# Mutating a minibinder against shikimate kinase

The target was shikimate kinase from Bacteria candidate phyla.

Target sequence: MSDNVILVGFMGAGKSSVGRLLAKRLGRCFVETDDMITAKEGCLIPEIFTAKGEPHFRALEDEAVRLLALKRGDVIATGGGLPCREGRVEALQALGTVVWLSGELATLLERARRTGDRPMLDGKTREEIEALYKSREPYYAKADLGVDTTRLTPDQVAAEVWKALQARARPPHPALSPTGGEGSASR

Starting binder sequence: DDDDDDEEFERDFSVFMRMLRRMIYGPDSGLSPEQKRRLREAYDLLLERRDDPEFRKSFLRFYIDVYI

Here is the predicted structure of the unmutated complex.
């Protein structure tokens, strides 16, 4: 079983910054799935979409997920929408521990606007973003672990992910296991 | 519904094309001249396709999945 750590979550959750900090803490490489795609294709994502269309880009995402099987103990950040198709979270779970970086939507949006030059939000209404977040949340909730980032810095989030990974590695005493931990989702 | 999708497309497409213009013509994009040339070709093709209904739907899915 691969021991990769795979970060999922909505924009503003800090997947890239937390991912780099976590990889440094673990002594592992950090990889982004979009970078895997562009490196393999030799061109930028707008070029891929324009030349070959959205279905081809979607196939490249599937291939990037499959290629994660070649990674051994990396920290991987996914694009916000990548996990949000049938079968995608399950495929990621076969390749490592999936961690949802969650948070209150208002905080996530403020971070996205502040930390990144994110002009792509300029065309969206708040209602459109809320609807999108609601549609994606059930996919993220399938994750093996979760960390609420709302009140934490990226370094604190990385530390909390580290702690959750350590606790997962230790088998719980069966009589004391929380019943509310059905499946792999965590809060 | 279709009218809401058209309005959403026009807003998202306008923002996306502005991003491409900044990547192509901006002073600090970090892209090579060859990358900028290819983006310019992509920009022109996107303009040619923007009124195609199938392209508009495909673009919205792509935009949301990749950039939002």
């Amino acid at each position: 079983m691969s021991d990769n750590v795979i970060l999922v979550g909505f924009m503003g959750a800090g997947k890239s910054s937390v991912g780099r900090l976590l990889a440094k803490r673990l002594g592992r490489c950090f990889v982004e799935t979009d970078d895997m795609i562009t490196a393999k294709e030799g061109c930028l994502i707008p070029e891929i979409f324009t030349a070959k269309g959205e279905p081809h880009f979607r196939a490249l995402e599937d291939e990037a997920v499959r290629l994660l099987a070649l990674k051994r103990g990396d920290v991987i950040a996914t694009g916000g929408g990548l996990p949000c198709r049938e079968g995608r979270v399950e495929a990621l779970q076969a390749l490592g521990t999936v961690v949802w970086l969650s948070g209150e939507l208002a905080t996530l949006l403020e971070r996205a606007r502040r930390t990144g030059d994110r002009p792509m939000l300029d065309g969206k209404t708040r209602e459109e973003i809320e609807a999108l977040y609601k549609s994606r949340e059930p996919y993220y909730a399938k994750a093996d672990l979760g960390v609420d980032t709302t009140r934490l810095t990226p370094d604190q989030v990385a530390a909390e992910v580290w702690k959750a990974l350590q606790a997962r590695a230790r088998p719980p005493h069966p009589a004391l296991s929380p019943t509310g931990g059905e499946g792999s989702a965590s809060r | 519904d279709d009218d809401d999708d058209d309005e959403e497309f026009e807003r998202d497409f306008s923002v996306f094309m502005r991003m491409l213009r900044r990547m192509i013509y901006g002073p600090d994009s970090g892209l090579s001249p060859e990358q900028k040339r290819r983006l310019r070709e992509a920009y022109d093709l996107l303009l040619e396709r923007r009124d195609d209904p199938e392209f508009r739907k495909s673009f919205l899915r792509f935009y949301i999945d990749v950039y939002i």

All structures and outcomes described here were computed rather than measured.

## The second helix and its neighbours

The first mutant combined L39M and A42P, and its predicted affinity was much lower than that of the starting design, which remained the current lead. Both new side chains reached additional target residues, M39 touching P46 and P42 touching E47. Proline lacks the backbone NH that a helix needs, so it may have strained the binder's second helix, although neither mutation was tested alone.

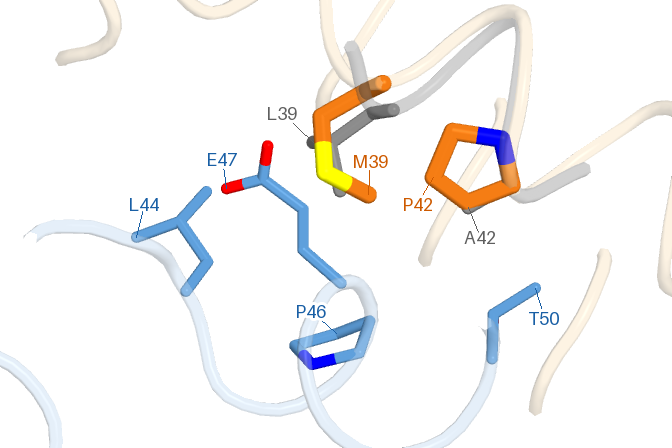
L39M and A42P beside target L44, P46, E47 and T50, with old side chains in gray, new ones in orange and target residues in blue. These views use one predicted model apiece and draw its polar contacts as dashes; the text goes by what most predictions agree on, which may be fewer bonds.

D12S with A42V was predicted to be advantageous and became the current lead. Serine exchanged a salt bridge with target K124 for hydrogen bonds to that lysine and the G123 backbone. Valine spanned target P46, E47 and T50, where alanine had reached only T50. Either mutation could have supplied the gain.

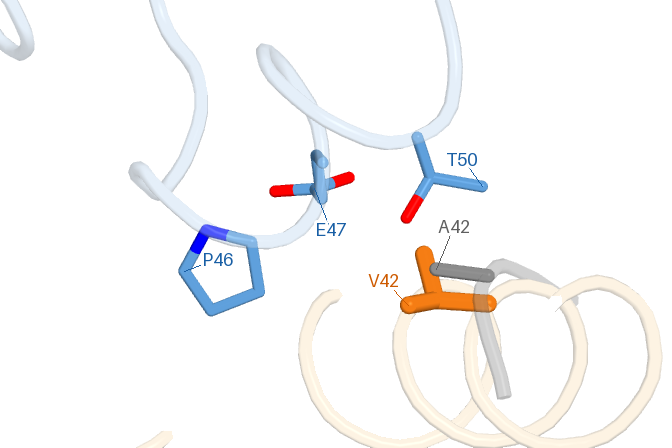
A42V beside target P46, E47 and T50.

## The third helix and the tail

Adding D6Q, V15A, D65G and I68L raised predicted affinity again, and all four were carried forward. Binder position 6 had no stable contact, G65 only grazed the target, and A15 gave up valine's close packing. L68 lost target L121 but kept M11, M120, K124 and L132, and its backbone gained a hydrogen bond to R136. That bond may have helped, but the individual contributions were unresolved.

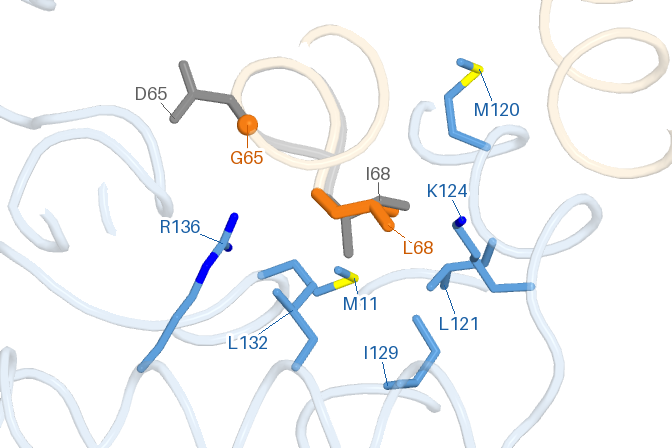
I68L and D65G with target M11, M120, L121, K124, L132 and R136.

E8D, in the first helix, was predicted to be tolerated, with no real change, and was not kept. The shorter acid preserved the salt bridge to target K124 and stayed near the like-charged E128, though it no longer packed against it. That packing seemed dispensable.

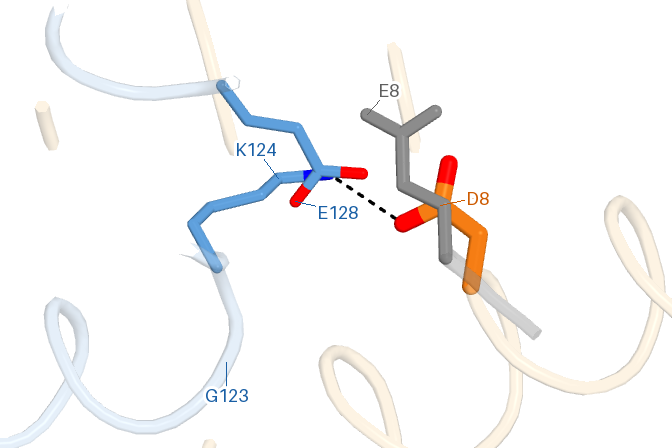
E8D near target G123, K124 and E128.

The predicted effect of V66T was positive, making this mutant the current lead. Threonine resembles valine in shape but carries a hydroxyl. It lost contact with target I45, stayed against F57 and formed a hydrogen bond to R58, which also bonded to the backbone of binder F62. A small polar group apparently suited this boundary between an aromatic ring and a charged side chain.

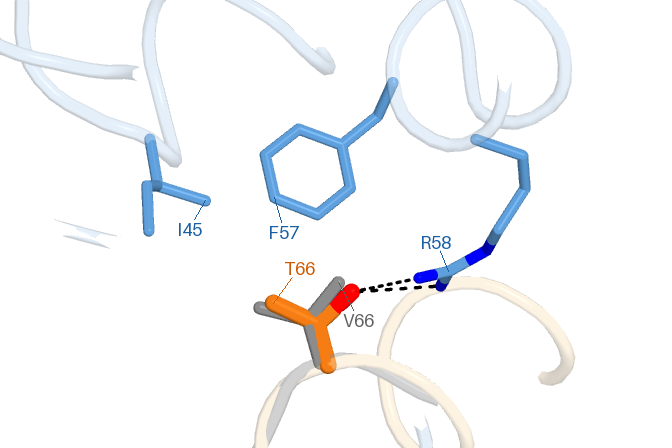
V66T beside target I45, F57 and R58.

V42A with T66Y was predicted to be strongly damaging. Alanine withdrew from target P46 and E47. Tyrosine touched target D34, I45 and F57 and hydrogen-bonded to D34, but the bonds from binder positions 62 and 66 to target R58 disappeared. The larger ring may have displaced interactions worth more than those it added.

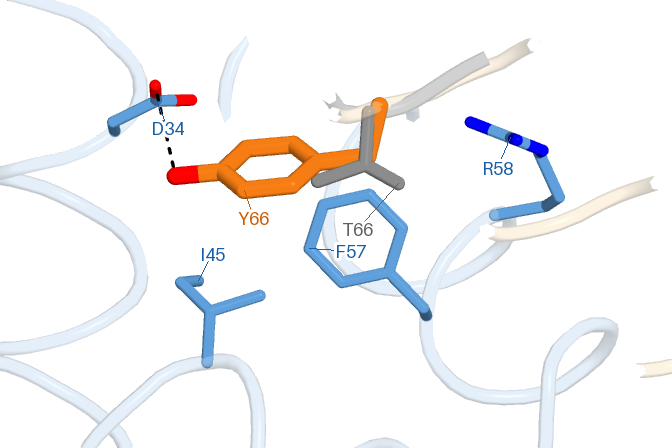
T66Y among target D34, I45, F57 and R58.

## Charged and polar contacts

Predicted affinity was lower with R38E. Binder R38 had formed a salt bridge with target E47, and glutamate placed a negative charge beside that same acid. Packing persisted, so the switch from attraction to repulsion was the likely cause.

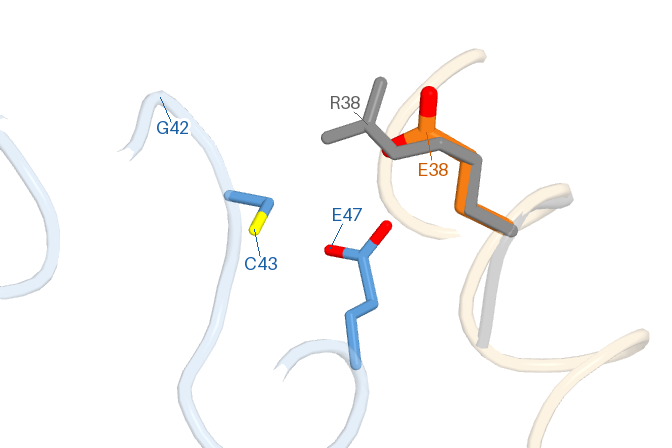
R38E near target G42, C43 and E47.

The mutant carrying M19S, Q35L, S58K and G65D had a much lower predicted affinity. S19 traded methionine's packing on target M120 for contact with P119 and a hydrogen bond to D122. L35 settled against target L44, K58 barely reached the target, and the D65 backbone bonded to R136. The whole binder shifted, and its E8 lost the salt bridge to target K124, so no single mutation could be blamed.

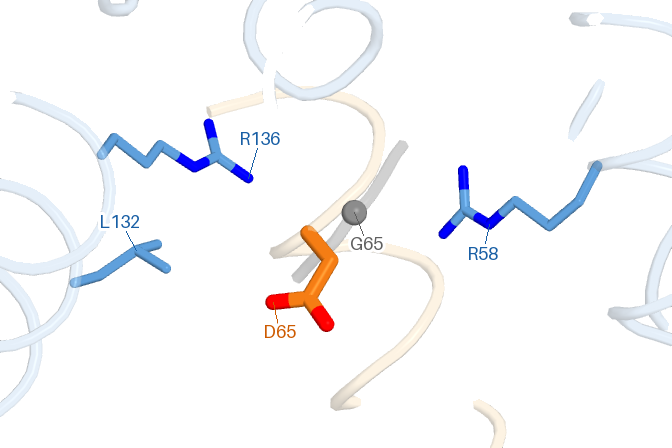
G65D near target R58, L132 and R136.

R49T alone had a large negative predicted effect, leaving no reliable model of the complex. In the current lead, binder R49 had rested against target T50 and hydrogen-bonded to its backbone. Threonine was probably too short to do the same.

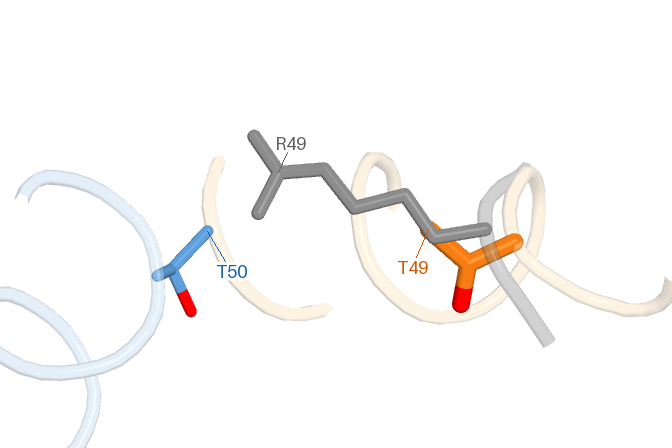
R49T beside target T50, with the mutant laid onto the earlier design's pose.

V42A with I64T left predicted affinity about the same, and the current lead stayed. A42 again touched only target T50. T64 replaced packing on target K124 with a hydrogen bond while keeping its contacts with L132 and R136. Unless T64 masked a loss, V42A cost little, which pointed to T66Y as the main problem in the earlier pair.

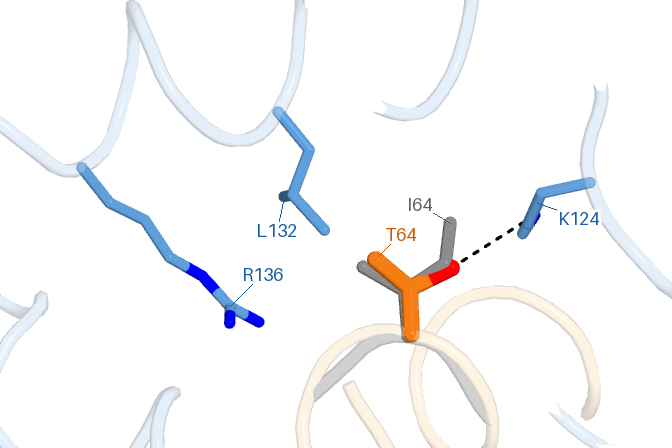
I64T with target K124, L132 and R136.

## The aromatic patch and the rim

R22A with F62L was predicted to be severely damaging. Binder R22 had only brushed target P119, whereas F62 had lain against I45, F49 and E54. Leucine lost target I45 and instead reached I48, G53 and F57, and the hydrogen bonds from positions 62 and 66 to target R58 vanished. Loss of the ring was the likelier cause, though it was not isolated.

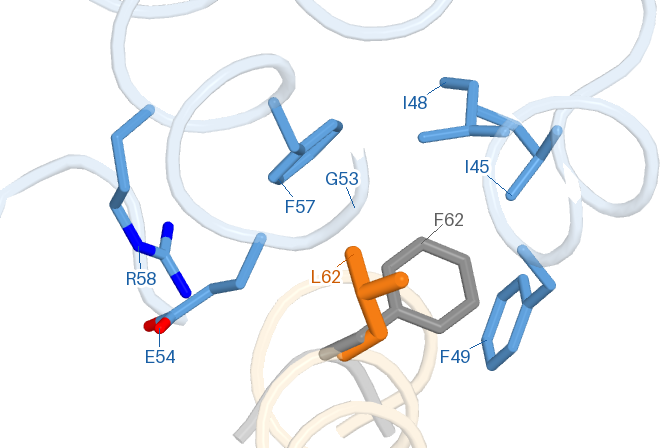
F62L among target I45, I48, F49, G53, E54, F57 and R58.

For S12P, S58G, F62Y and Y67I together, the predicted effect was strongly negative, and the binder could not be placed with confidence. Proline and glycine can both destabilize helices. The mutations also removed the hydroxyl of S12, added one to the closely packed ring at 62, and replaced the tyrosine that had covered target I45 and M120. Any of these might have contributed.

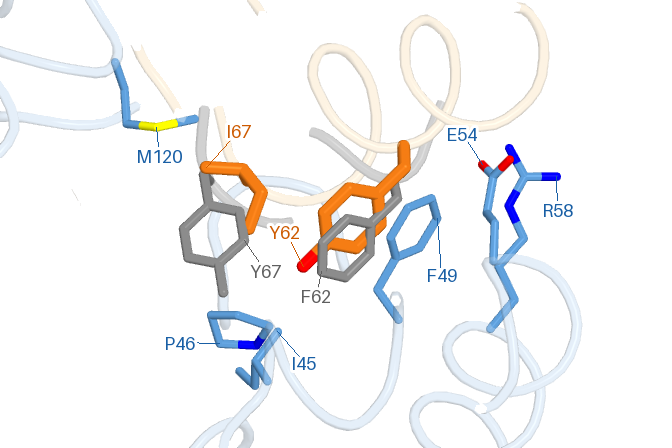
F62Y and Y67I with target I45, P46, F49, E54, R58 and M120.

I64N was predicted to be tolerated but brought no gain and was dropped. Asparagine gave up packing on target K124 and L132, hydrogen-bonded to K124 and retained the backbone bond to R136. As with threonine, a polar contact appeared able to stand in for hydrophobic contact here.

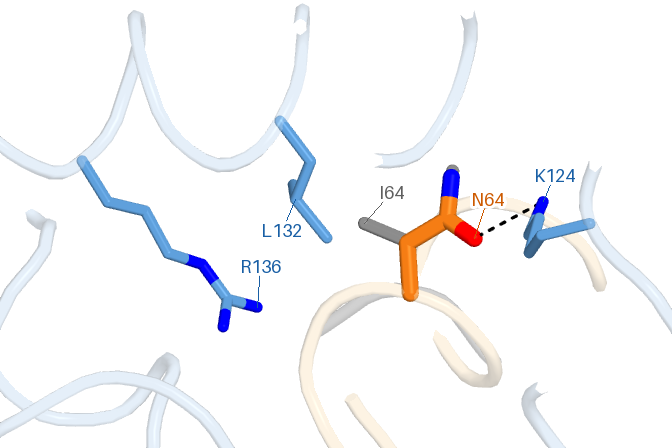
I64N beside target K124, L132 and R136.

## Hydrophobic contacts and their polar neighbours

Predicted affinity fell sharply with L39V and L68E. The shorter V39 lost target P46 and scarcely reached L44. E68 gained a salt bridge to target K124 but abandoned M11, M120 and L132, while binder M19 and Y63 also lost their packing on M120. The new charge pair apparently could not repay the hydrophobic losses at the two sites.

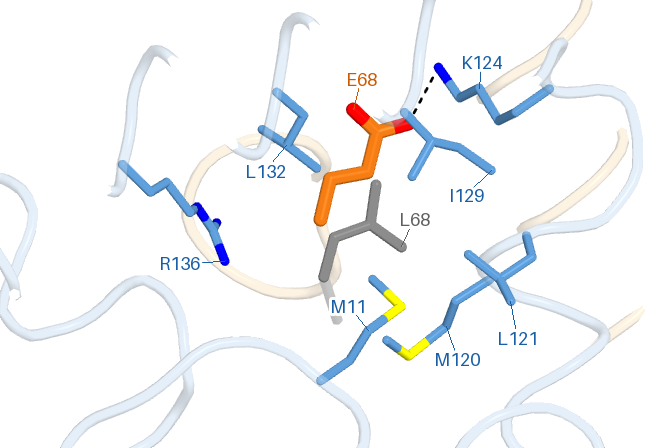
L68E with target M11, M120, L121, K124, L132 and R136.

The combination of E8K, R11Q, R49I and R61G was predicted to be highly damaging and yielded no trustworthy pose. It removed the side chains that had formed salt bridges with target K124, E128 and E54. It also replaced binder R49, whose mutation alone had already proved costly, so the importance of those bridges remained uncertain.

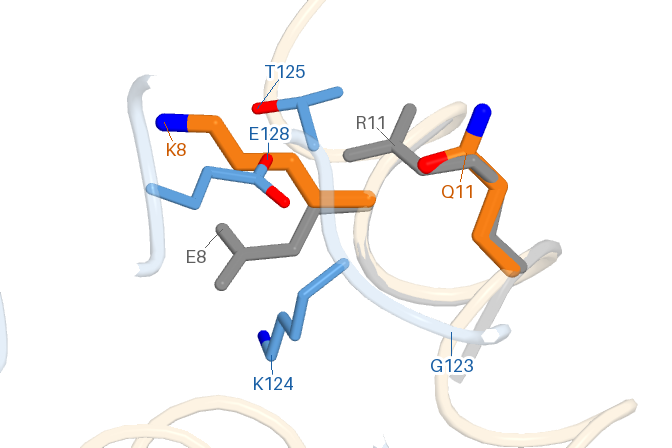
R11Q and E8K near target G123, K124, T125 and E128, with the mutant laid onto the earlier design's pose.

With V42L, predicted affinity was far lower. Leucine touched the same target residues as valine, P46, E47 and T50, and only the contact between binder L46 and target F49 was lost. These contacts hardly explained so large a drop. Since alanine and valine could both be accommodated, leucine may have been too bulky.

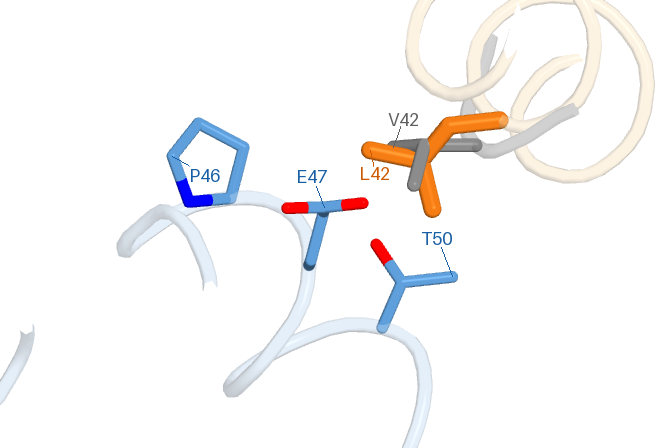
V42L against target P46, E47 and T50.

R49P, F55R, F59Y and F62H together had a large negative predicted effect, with no dependable placement of the binder. Proline removed the arginine that had held target T50 and may have distorted the helix. The other mutations made the phenylalanines around target F49 more polar, but their share of the loss could not be separated.

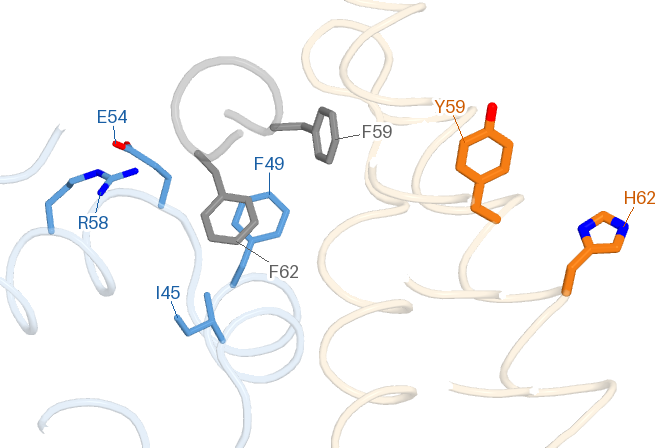
F62H and F59Y near target I45, F49, E54 and R58, with the mutant laid onto the earlier design's pose.

## What the target wants from a binder

The best design was the lead established by V66T, which also carried D6Q, D12S, V15A, A42V, D65G and I68L. Its predicted affinity was much higher than the starting design's, and its interface was modelled with confidence.

Final binder sequence: DDDDDQEEFERSFSAFMRMLRRMIYGPDSGLSPEQKRRLREVYDLLLERRDDPEFRKSFLRFYIGTYL

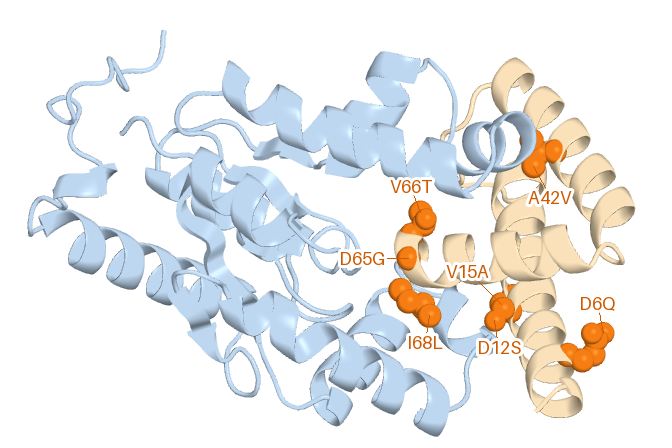
The final complex, with the target in pale blue, the binder in pale orange and side chains that differ from the start as orange spheres.

The predictions favored hydrophobic cover for two target patches. Binder L39, V42, F55, F59 and F62 covered the stretch from target L44 to T50, while F16, M19, Y63, Y67 and L68 gathered around target M120. Support for these residues came mostly from modelled contacts and combined mutations.

Single mutations gave firmer evidence, favoring arginine at binder position 49 to reach the target T50 backbone, a positive charge at 38 opposite E47, threonine at 66 beside F57 and R58, and a small side chain at 42. Near target K124, position 8 accepted either acid and position 64 accepted polar residues.

The predictions argued against shortening R49, placing an acid at 38 or enlarging 42 to leucine. Less directly, they disfavored helical prolines, a bulky ring at 66, replacing F62 and putting a charge at 68.